User: The target is protein lgg-1: MKWAYKEENNFEKRRAEGDKIRRKYPDRIPVIVEKAPKSKLHDLDKKKYLVPSDLTVGQFYFLIRKRIQLRPEDALFFFVNNVIPQTMTTMGQLYQDHHEEDLFLYIAYSDESVYGGEVEKKE

The starting minibinder is: QDEEEEEKELEEYVDERFDEIPGYKKIIPEFFVKDDDDDNYVIDPEAFEKYFKKFVKEFKKRQ

The predicted pose of the binder on its target:
């Protein structure tokens, strides 16, 4: 995926921002949330979200669904490294397993269960 | 396995019924606190405890 946050900010800026967030909010997980390129969903107004580490993926799902005003029948899927995370996983565990070198966890959202036509899994 | 199905049903119920609660549009912004310095949202755990878990309790009580 081409992340707008990465295109707009080089690695040094992202790492500096990640370091700043971790110092200012040591009890929060810094997450970049962006719409998958082909999704018909609305874009979020901000990309950076600081979440409690004990928040589950399912709970974050709920918050994002309500933030983009999805109806209950509308589909939403999260992708972390092109894989759909389990809803009972905590954001802290997801961060530990998948954060990038800039100290951010990257989550894409889509109305389809297949990111870009395919779901890539780590081998 | 029955616990996983019940948890999914609970999450779907809360998602479907949240919008029926009077004043819910005022509640949603309380989950997302703006950090004016950094152009980000900080998820407020107190708002989450106050509203989301309250709704989960109401769902379980009605089952």
């Amino acid at each position: 995926m081409k992340w707008a946050y990465k295109e707009e900010n080089n690695f040094e800026k992202r790492r500096a921002e990640g370091d700043k967030i971790r110092r200012k909010y040591p009890d929060r997980i810094p997450v970049i949330v962006e719409k998958a390129p082909k999704s018909k969903l609305h874009d979020l107004d901000k990309k950076k979200y600081l979440v409690p580490s004990d928040l589950t993926v399912g709970q974050f799902y709920f918050l994002i669904r309500k933030r983009i005003q999805l109806r209950p029948e509308d589909a939403l899927f999260f992708f972390v490294n092109n894989v759909i995370p389990q809803t009972m996983t905590t954001m802290g565990q997801l961060y530990q397993d998948h954060h990038e070198e800039d100290l951010f966890l990257y989550i894409a959202y889509s109305d389809e269960s297949v990111y870009g036509g395919e779901v890539e899994k780590k081998e | 396995q029955d616990e996983e199905e019940e948890e999914k049903e609970l999450e779907e119920y809360v998602d479907e019924r949240f919008d029926e609660i009077p004043g819910y549009k005022k509640i949603i912004p309380e989950f997302f606190v703006k950090d004016d310095d950094d152009d980000n949202y900080v998820i407020d755990p107190e708002a989450f405890e106050k509203y989301f878990k309250k709704f989960v309790k109401e769902f379980k009580k009605r089952q």

Reply: All structures and binding outcomes here are computed predictions, not measurements.

User: Binder N40, on strand 2, touches target K48 and L50. Is N40Y better, worse or a tie?

Reply: Better, as predicted. Y40 hydrogen-bonds to target E17 and adds contacts with I21, Y49 and F104, probably filling a pocket too deep for asparagine. This becomes the working design.

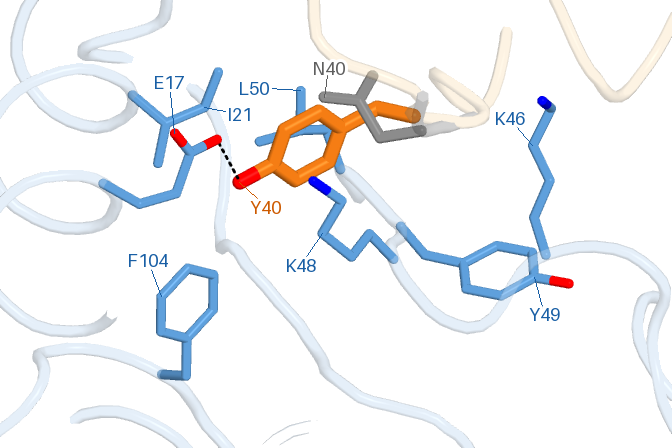
N40Y, old side chain gray and new orange, with target E17, I21 and F104 in blue. Dashes in these pictures mark polar contacts in a single prediction; a bond that most other predictions lack is treated as absent in the text.

User: Binder D19, on helix 1, forms a salt bridge with target K66. Does D19Q strengthen, weaken or preserve binding?

Reply: Weakens it greatly, by this estimate. No reliable pose emerges, so I can only infer that the charge pairing matters. D19 stays.

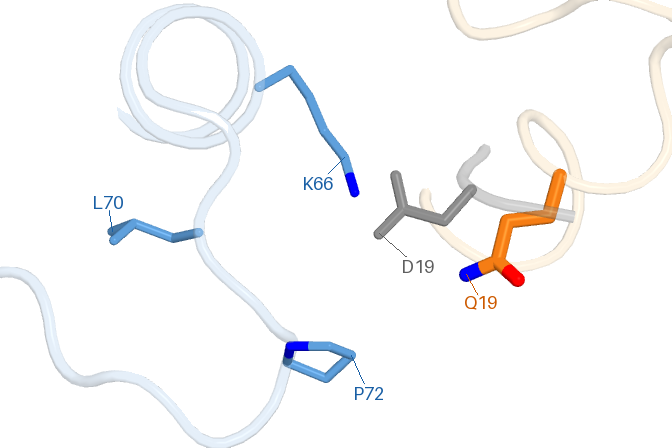
D19Q with target K66, L70 and P72.

User: Binder P29, on helix 2, grazes target R67, while binder V42, on strand 2, meets target Y25 and L50. Do P29Q and V42L cost any binding?

Reply: No, predicted binding holds. Q29 makes no lasting contact and L42 keeps valine's partners, so extra bulk seems unnecessary. Neither is kept.

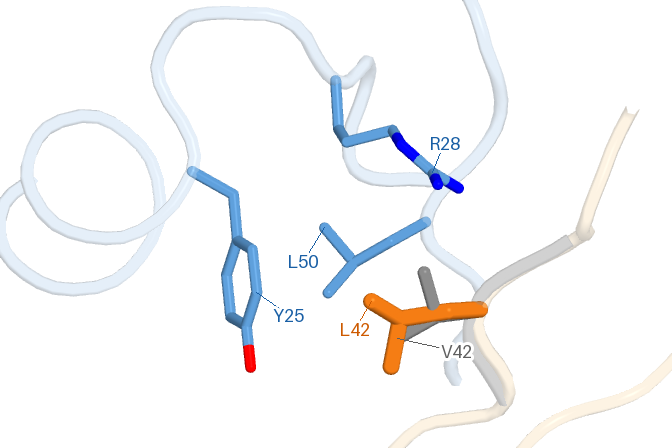
V42L with target Y25, R28 and L50.

User: Binder E11, on helix 1, lies against target G58. How would you tag E11L?

Reply: Far better, in the prediction. L11 touches target G58 and T87, and binder E4 gains contact with target Q86 and T87. A nonpolar side chain probably settles here more easily than a charged one. The working design takes L11.

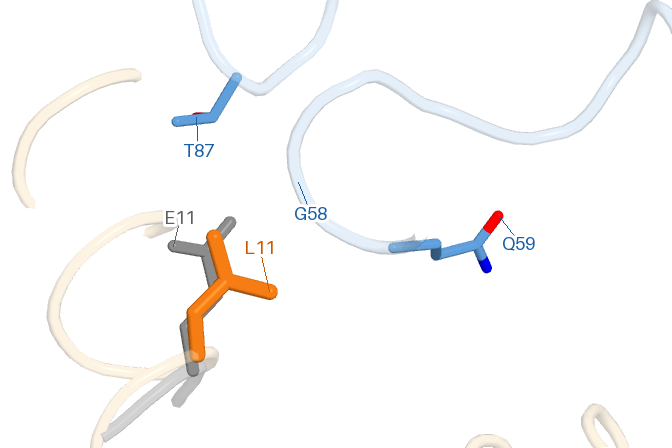
E11L with target G58, Q59 and T87.

User: Binder K34, on strand 1, brushes target K46, and binder Y40 occupies the pocket by target I21 and F104. What is your estimate for K34R with Y40W?

Reply: Binding is preserved, by this estimate. W40 adds target P30 but loses the hydrogen bond to E17, while binder R34 nears the like charges of target K46 and R67. The pocket apparently accepts either ring. Neither replacement carries forward.

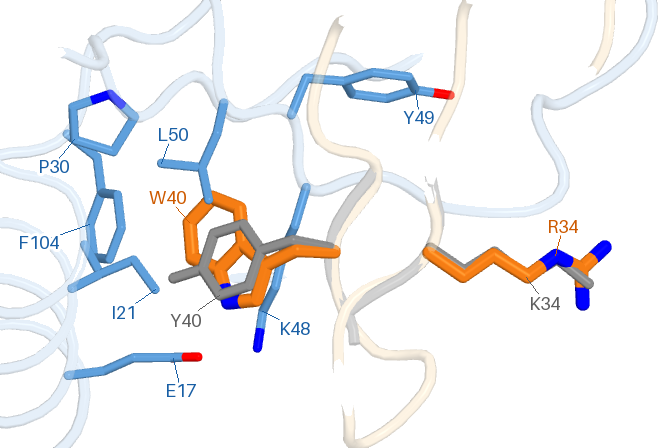
Y40W and K34R with target E17, I21, P30 and F104.

User: Binder Q1, at the terminus, has no stable contact, and E16, on helix 1, touches target P72. Do Q1S and E16K cost anything?

Reply: No, they gain predicted binding, and both are kept. S1 stays free, K16 still meets target P72, and binder F52 picks up target F62. These contacts don't clearly explain the gain.

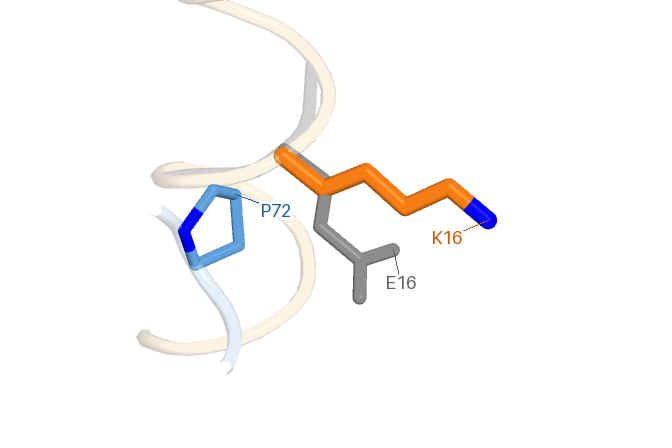
E16K with target P72.

User: Binder F32, on strand 1, touches target Y49, L63 and R67. Binder Y41, on strand 2, hydrogen-bonds to target D45 and R67. Is F32V with Y41Q better, worse or a tie?

Reply: Far worse, as modelled. V32 only skims target R67. Q41 keeps its backbone pairing with target K48 and L50 but loses D45. Removing two rings probably strips away packing, though their shares can't be separated. Both rings stay.

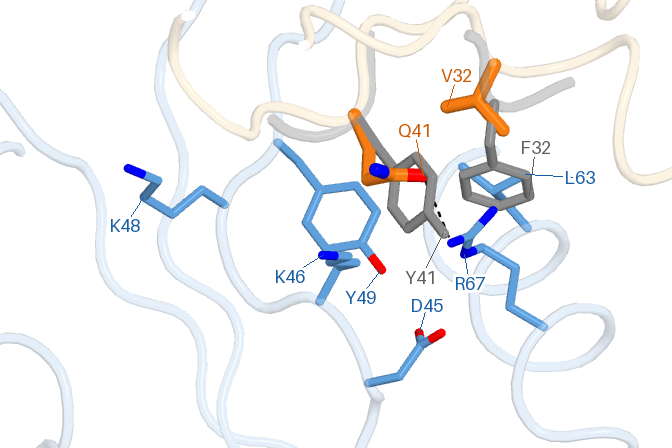
Y41Q and F32V with target D45, Y49, L63 and R67.

User: Binder F48, on helix 3, rests against target L55, Q59 and L63. Does F48H strengthen, weaken or preserve binding?

Reply: Weakens it, by this estimate. H48 retains only target L63 and is probably too polar for this largely hydrophobic patch. F48 stays.

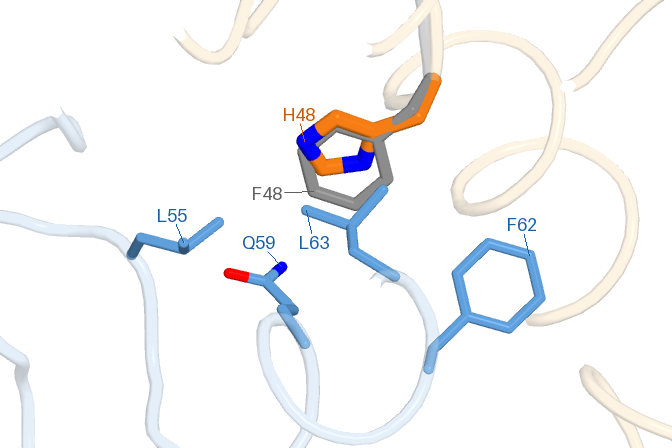
F48H with target L55, Q59, F62 and L63.

User: Binder F52, a turn further along, meets target Q59 and F62. Does F52P cost anything?

Reply: Yes, much predicted binding is lost. The proline holds no contact, and binder E4 loses target Q86 and T87. Besides removing a ring, proline may distort helix 3. F52 stays.

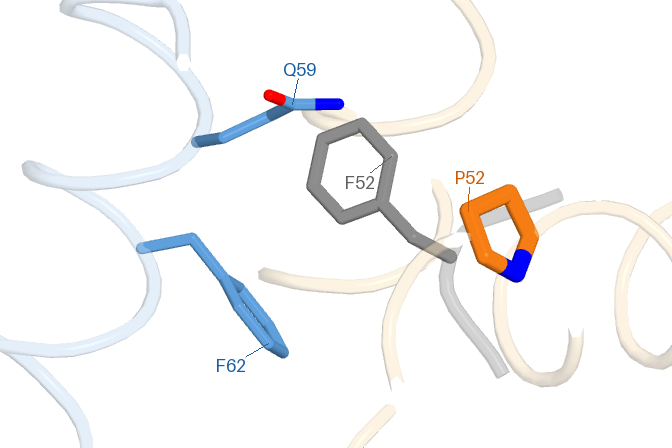
F52P with target Q59 and F62.

User: This round returns to binder F48, against target L55, Q59 and L63. What tag does F48L get?

Reply: A predicted tie. L48 trades target L55 for F62, suggesting that hydrophobic bulk matters more here than aromaticity. The working design is unchanged.

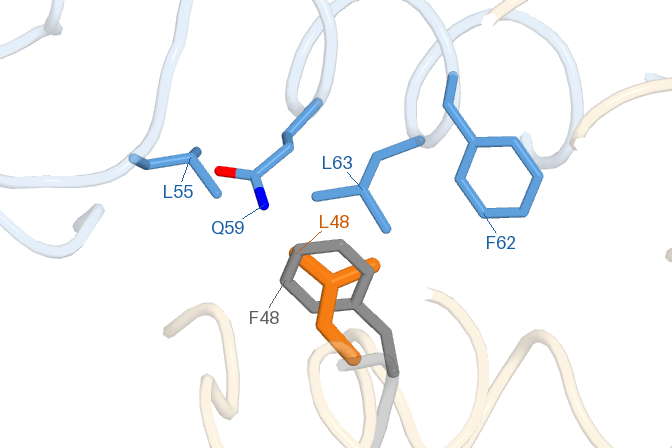
F48L with target L55, Q59, F62 and L63.

User: Binder D15, on helix 1, forms salt bridges with target R65 and K66. What do you expect from D15E?

Reply: Binding is expected to hold. E15 keeps both bridges and adds packing with target F62 and P72, which binder V14 and K16 respectively lose. Either acid seems to serve, and D15 stays.

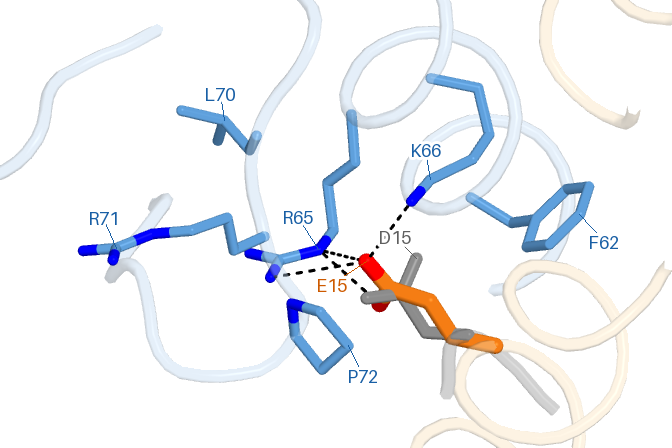
D15E with target F62, R65, K66 and P72.

User: Does replacing that same bridging aspartate through D15W cost anything?

Reply: Yes, predicted binding drops. W15 lies against target F62, L63 and K66, but this packing apparently cannot repay the lost salt bridges. It is dropped.

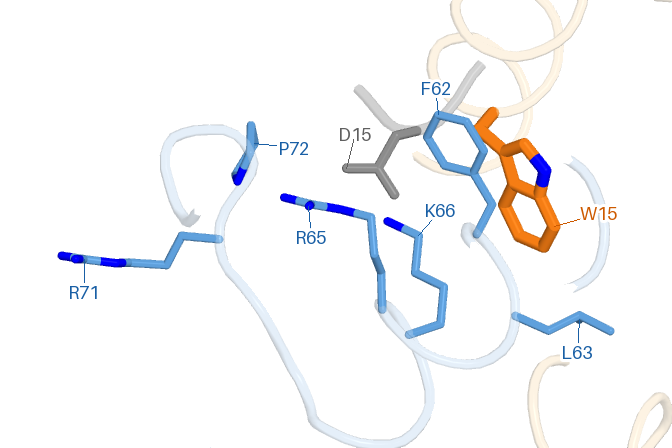
D15W with target F62, L63, R65 and K66.

User: Binder I28, on helix 2, leans on target K66. Is I28V better, worse or a tie?

Reply: A tie, as computed. V28 still reaches target K66, so isoleucine's extra carbon seems dispensable. The working design retains I28.

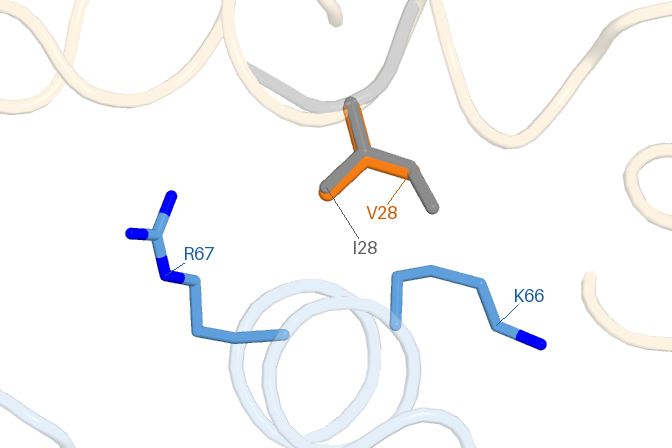
I28V with target K66 and R67.

User: Binder I28 touches target K66, and binder V42 touches target Y25 and L50. What is your estimate for I28E with V42Y?

Reply: Binding weakens sharply, by this estimate. E28 switches to a salt bridge with target R67, and Y42 leaves target Y25 to hydrogen-bond with R28. The new polar contacts may not offset the lost nonpolar ones, but either replacement could be responsible. Neither is kept.

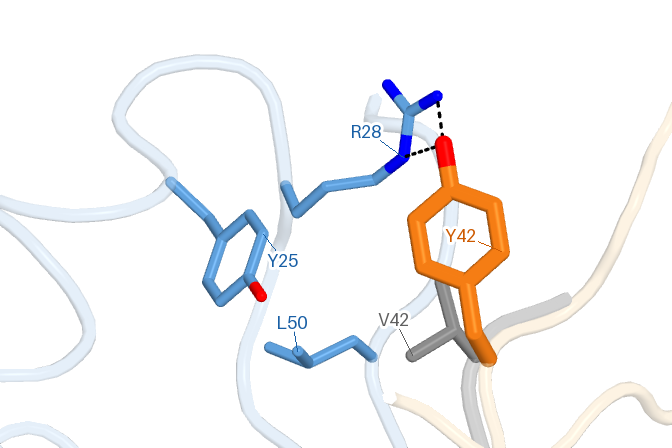
V42Y with target Y25, R28 and L50.

User: Binder Y40 sits against target I21 and F104. Binder I43, also on strand 2, pairs backbones with target L50 and touches V51, P52 and L63. Do Y40Q and I43D cost anything?

Reply: Yes, the predicted loss is large. The pose shifts, Q40 has no stable partner, and D43 keeps only a backbone hydrogen bond to target R28. Polar side chains probably cannot anchor the strand in these hydrophobic sites. Both are dropped.

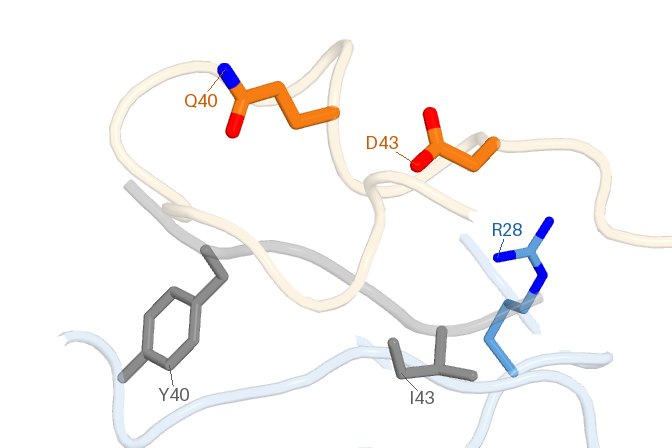
Y40Q and I43D with target R28, the old binder overlaid on the new pose.

User: Binder F48 and F52 together cover target L55, Q59, F62 and L63. How would you tag F48G with F52S?

Reply: Far worse, in the prediction. Neither small residue holds on to the target, so helix 3 likely loses its grip, and glycine may also loosen the helix. Both phenylalanines stay.

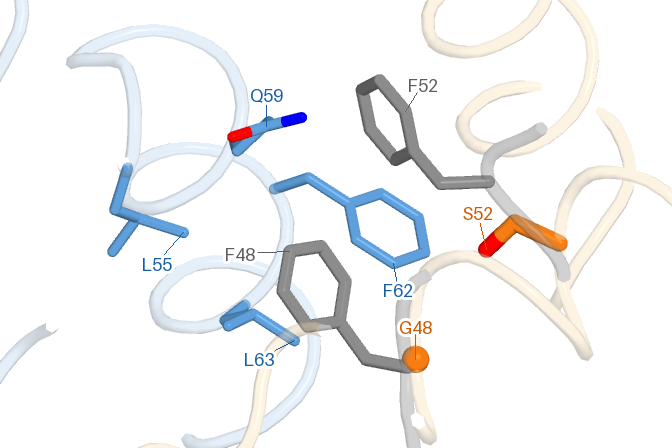
F48G and F52S with target L55, Q59, F62 and L63.

User: Binder F32 touches target Y49, L63 and R67, and binder Y40 reaches target E17, I21 and F104. Do F32I and Y40M strengthen, weaken or preserve binding?

Reply: They weaken it, by this estimate. I32 loses target Y49, and M40 meets only target Y25, K48 and L50. Rings seem to fill these sites better, though neither replacement is tested alone. Neither is kept.

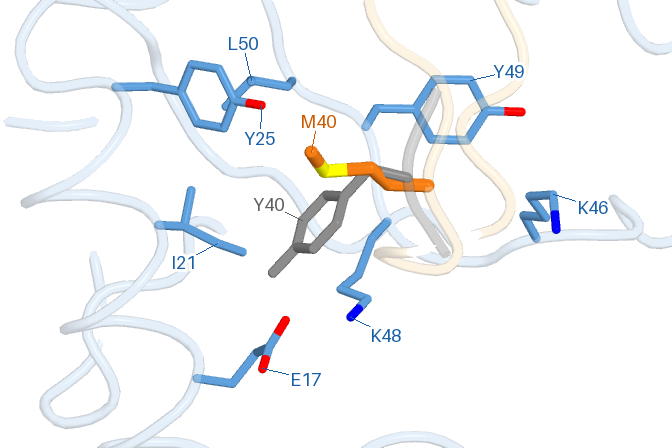
Y40M with target E17, I21, Y25, K48 and L50.

User: Binder E7, on helix 1, touches target M88, and binder P45, on helix 3, touches target P52. Do E7Y and P45Q cost anything?

Reply: No, predicted binding improves. Y7 lies against target T56, T87 and M88, hydrogen-bonding to T56. Q45 keeps target P52 and adds a hydrogen bond to D54. Either could explain the gain, and both join the working design.

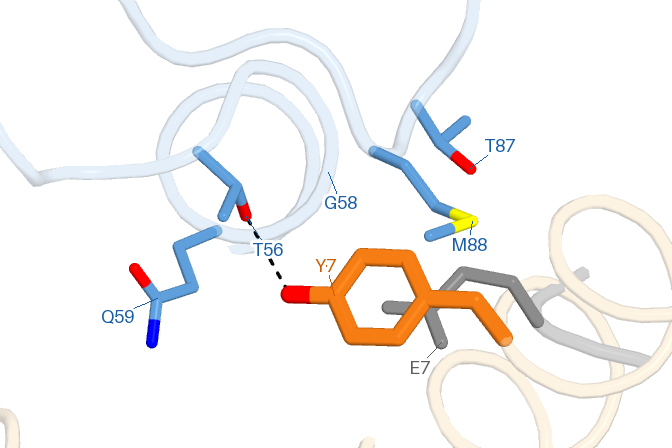
E7Y with target T56, T87 and M88.

User: Binder P29 hardly reaches target R67, and binder V42 rests on target Y25 and L50. Is P29D with V42A better, worse or a tie?

Reply: A modelled tie. D29 forms a salt bridge with target R67, while A42 merely grazes target L50. A gain and a loss may cancel, or both may matter little. Neither carries forward.

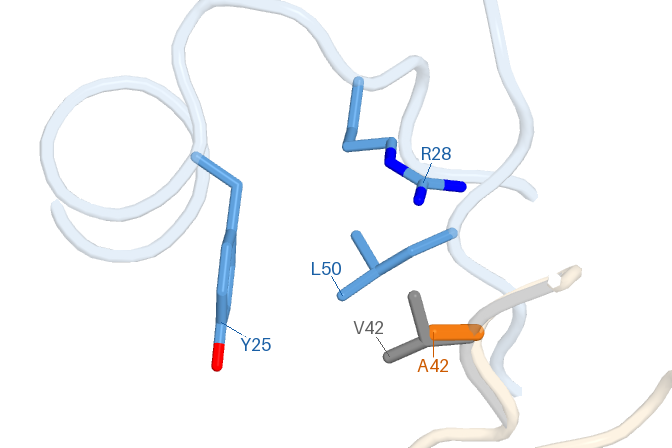
V42A with target Y25, R28 and L50.

User: Which design is best overall?

Reply: The one carrying Q1S, E7Y, E11L, E16K, N40Y and P45Q. It is predicted to bind far better than the start, with a confidently modelled interface: SDEEEEYKELLEYVDKRFDEIPGYKKIIPEFFVKDDDDDYYVIDQEAFEKYFKKFVKEFKKRQ

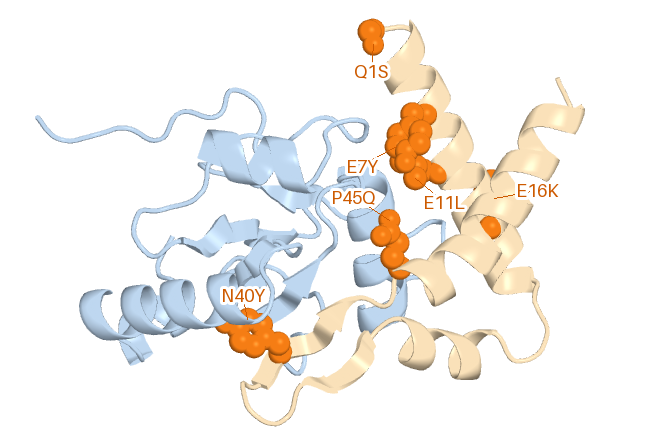
The final complex, target pale blue and binder pale orange, with changed side chains as orange spheres.

User: What does this target want from a binder?

Reply: The predictions favor a strand that pairs with the backbone of target K48 and L50. On it, they favor a large aromatic at binder position 40, for the pocket by target I21 and F104, and a hydrophobic residue at binder 43, against target V51, P52 and L63. Rings at binder 32 and 41 cover target Y49 and R67.

On helix 1, they favor acids at 15 and 19, facing target R65 and K66, and leucine at binder 11, against target G58 and T87. Helix 3 does best with phenylalanine or leucine at 48 and phenylalanine retained at 52. Binder Y7 with Q45, and S1 with K16, are supported only as pairs, while 28, 29 and 42 tolerate modest changes.

They disfavor removing the acids at binder 15 and 19, histidine at 48 and proline at 52. Judging from paired replacements, they also disfavor making 40 and 43 polar, shrinking 48 and 52, stripping the rings from 32 and 41, and combining I28E with V42Y.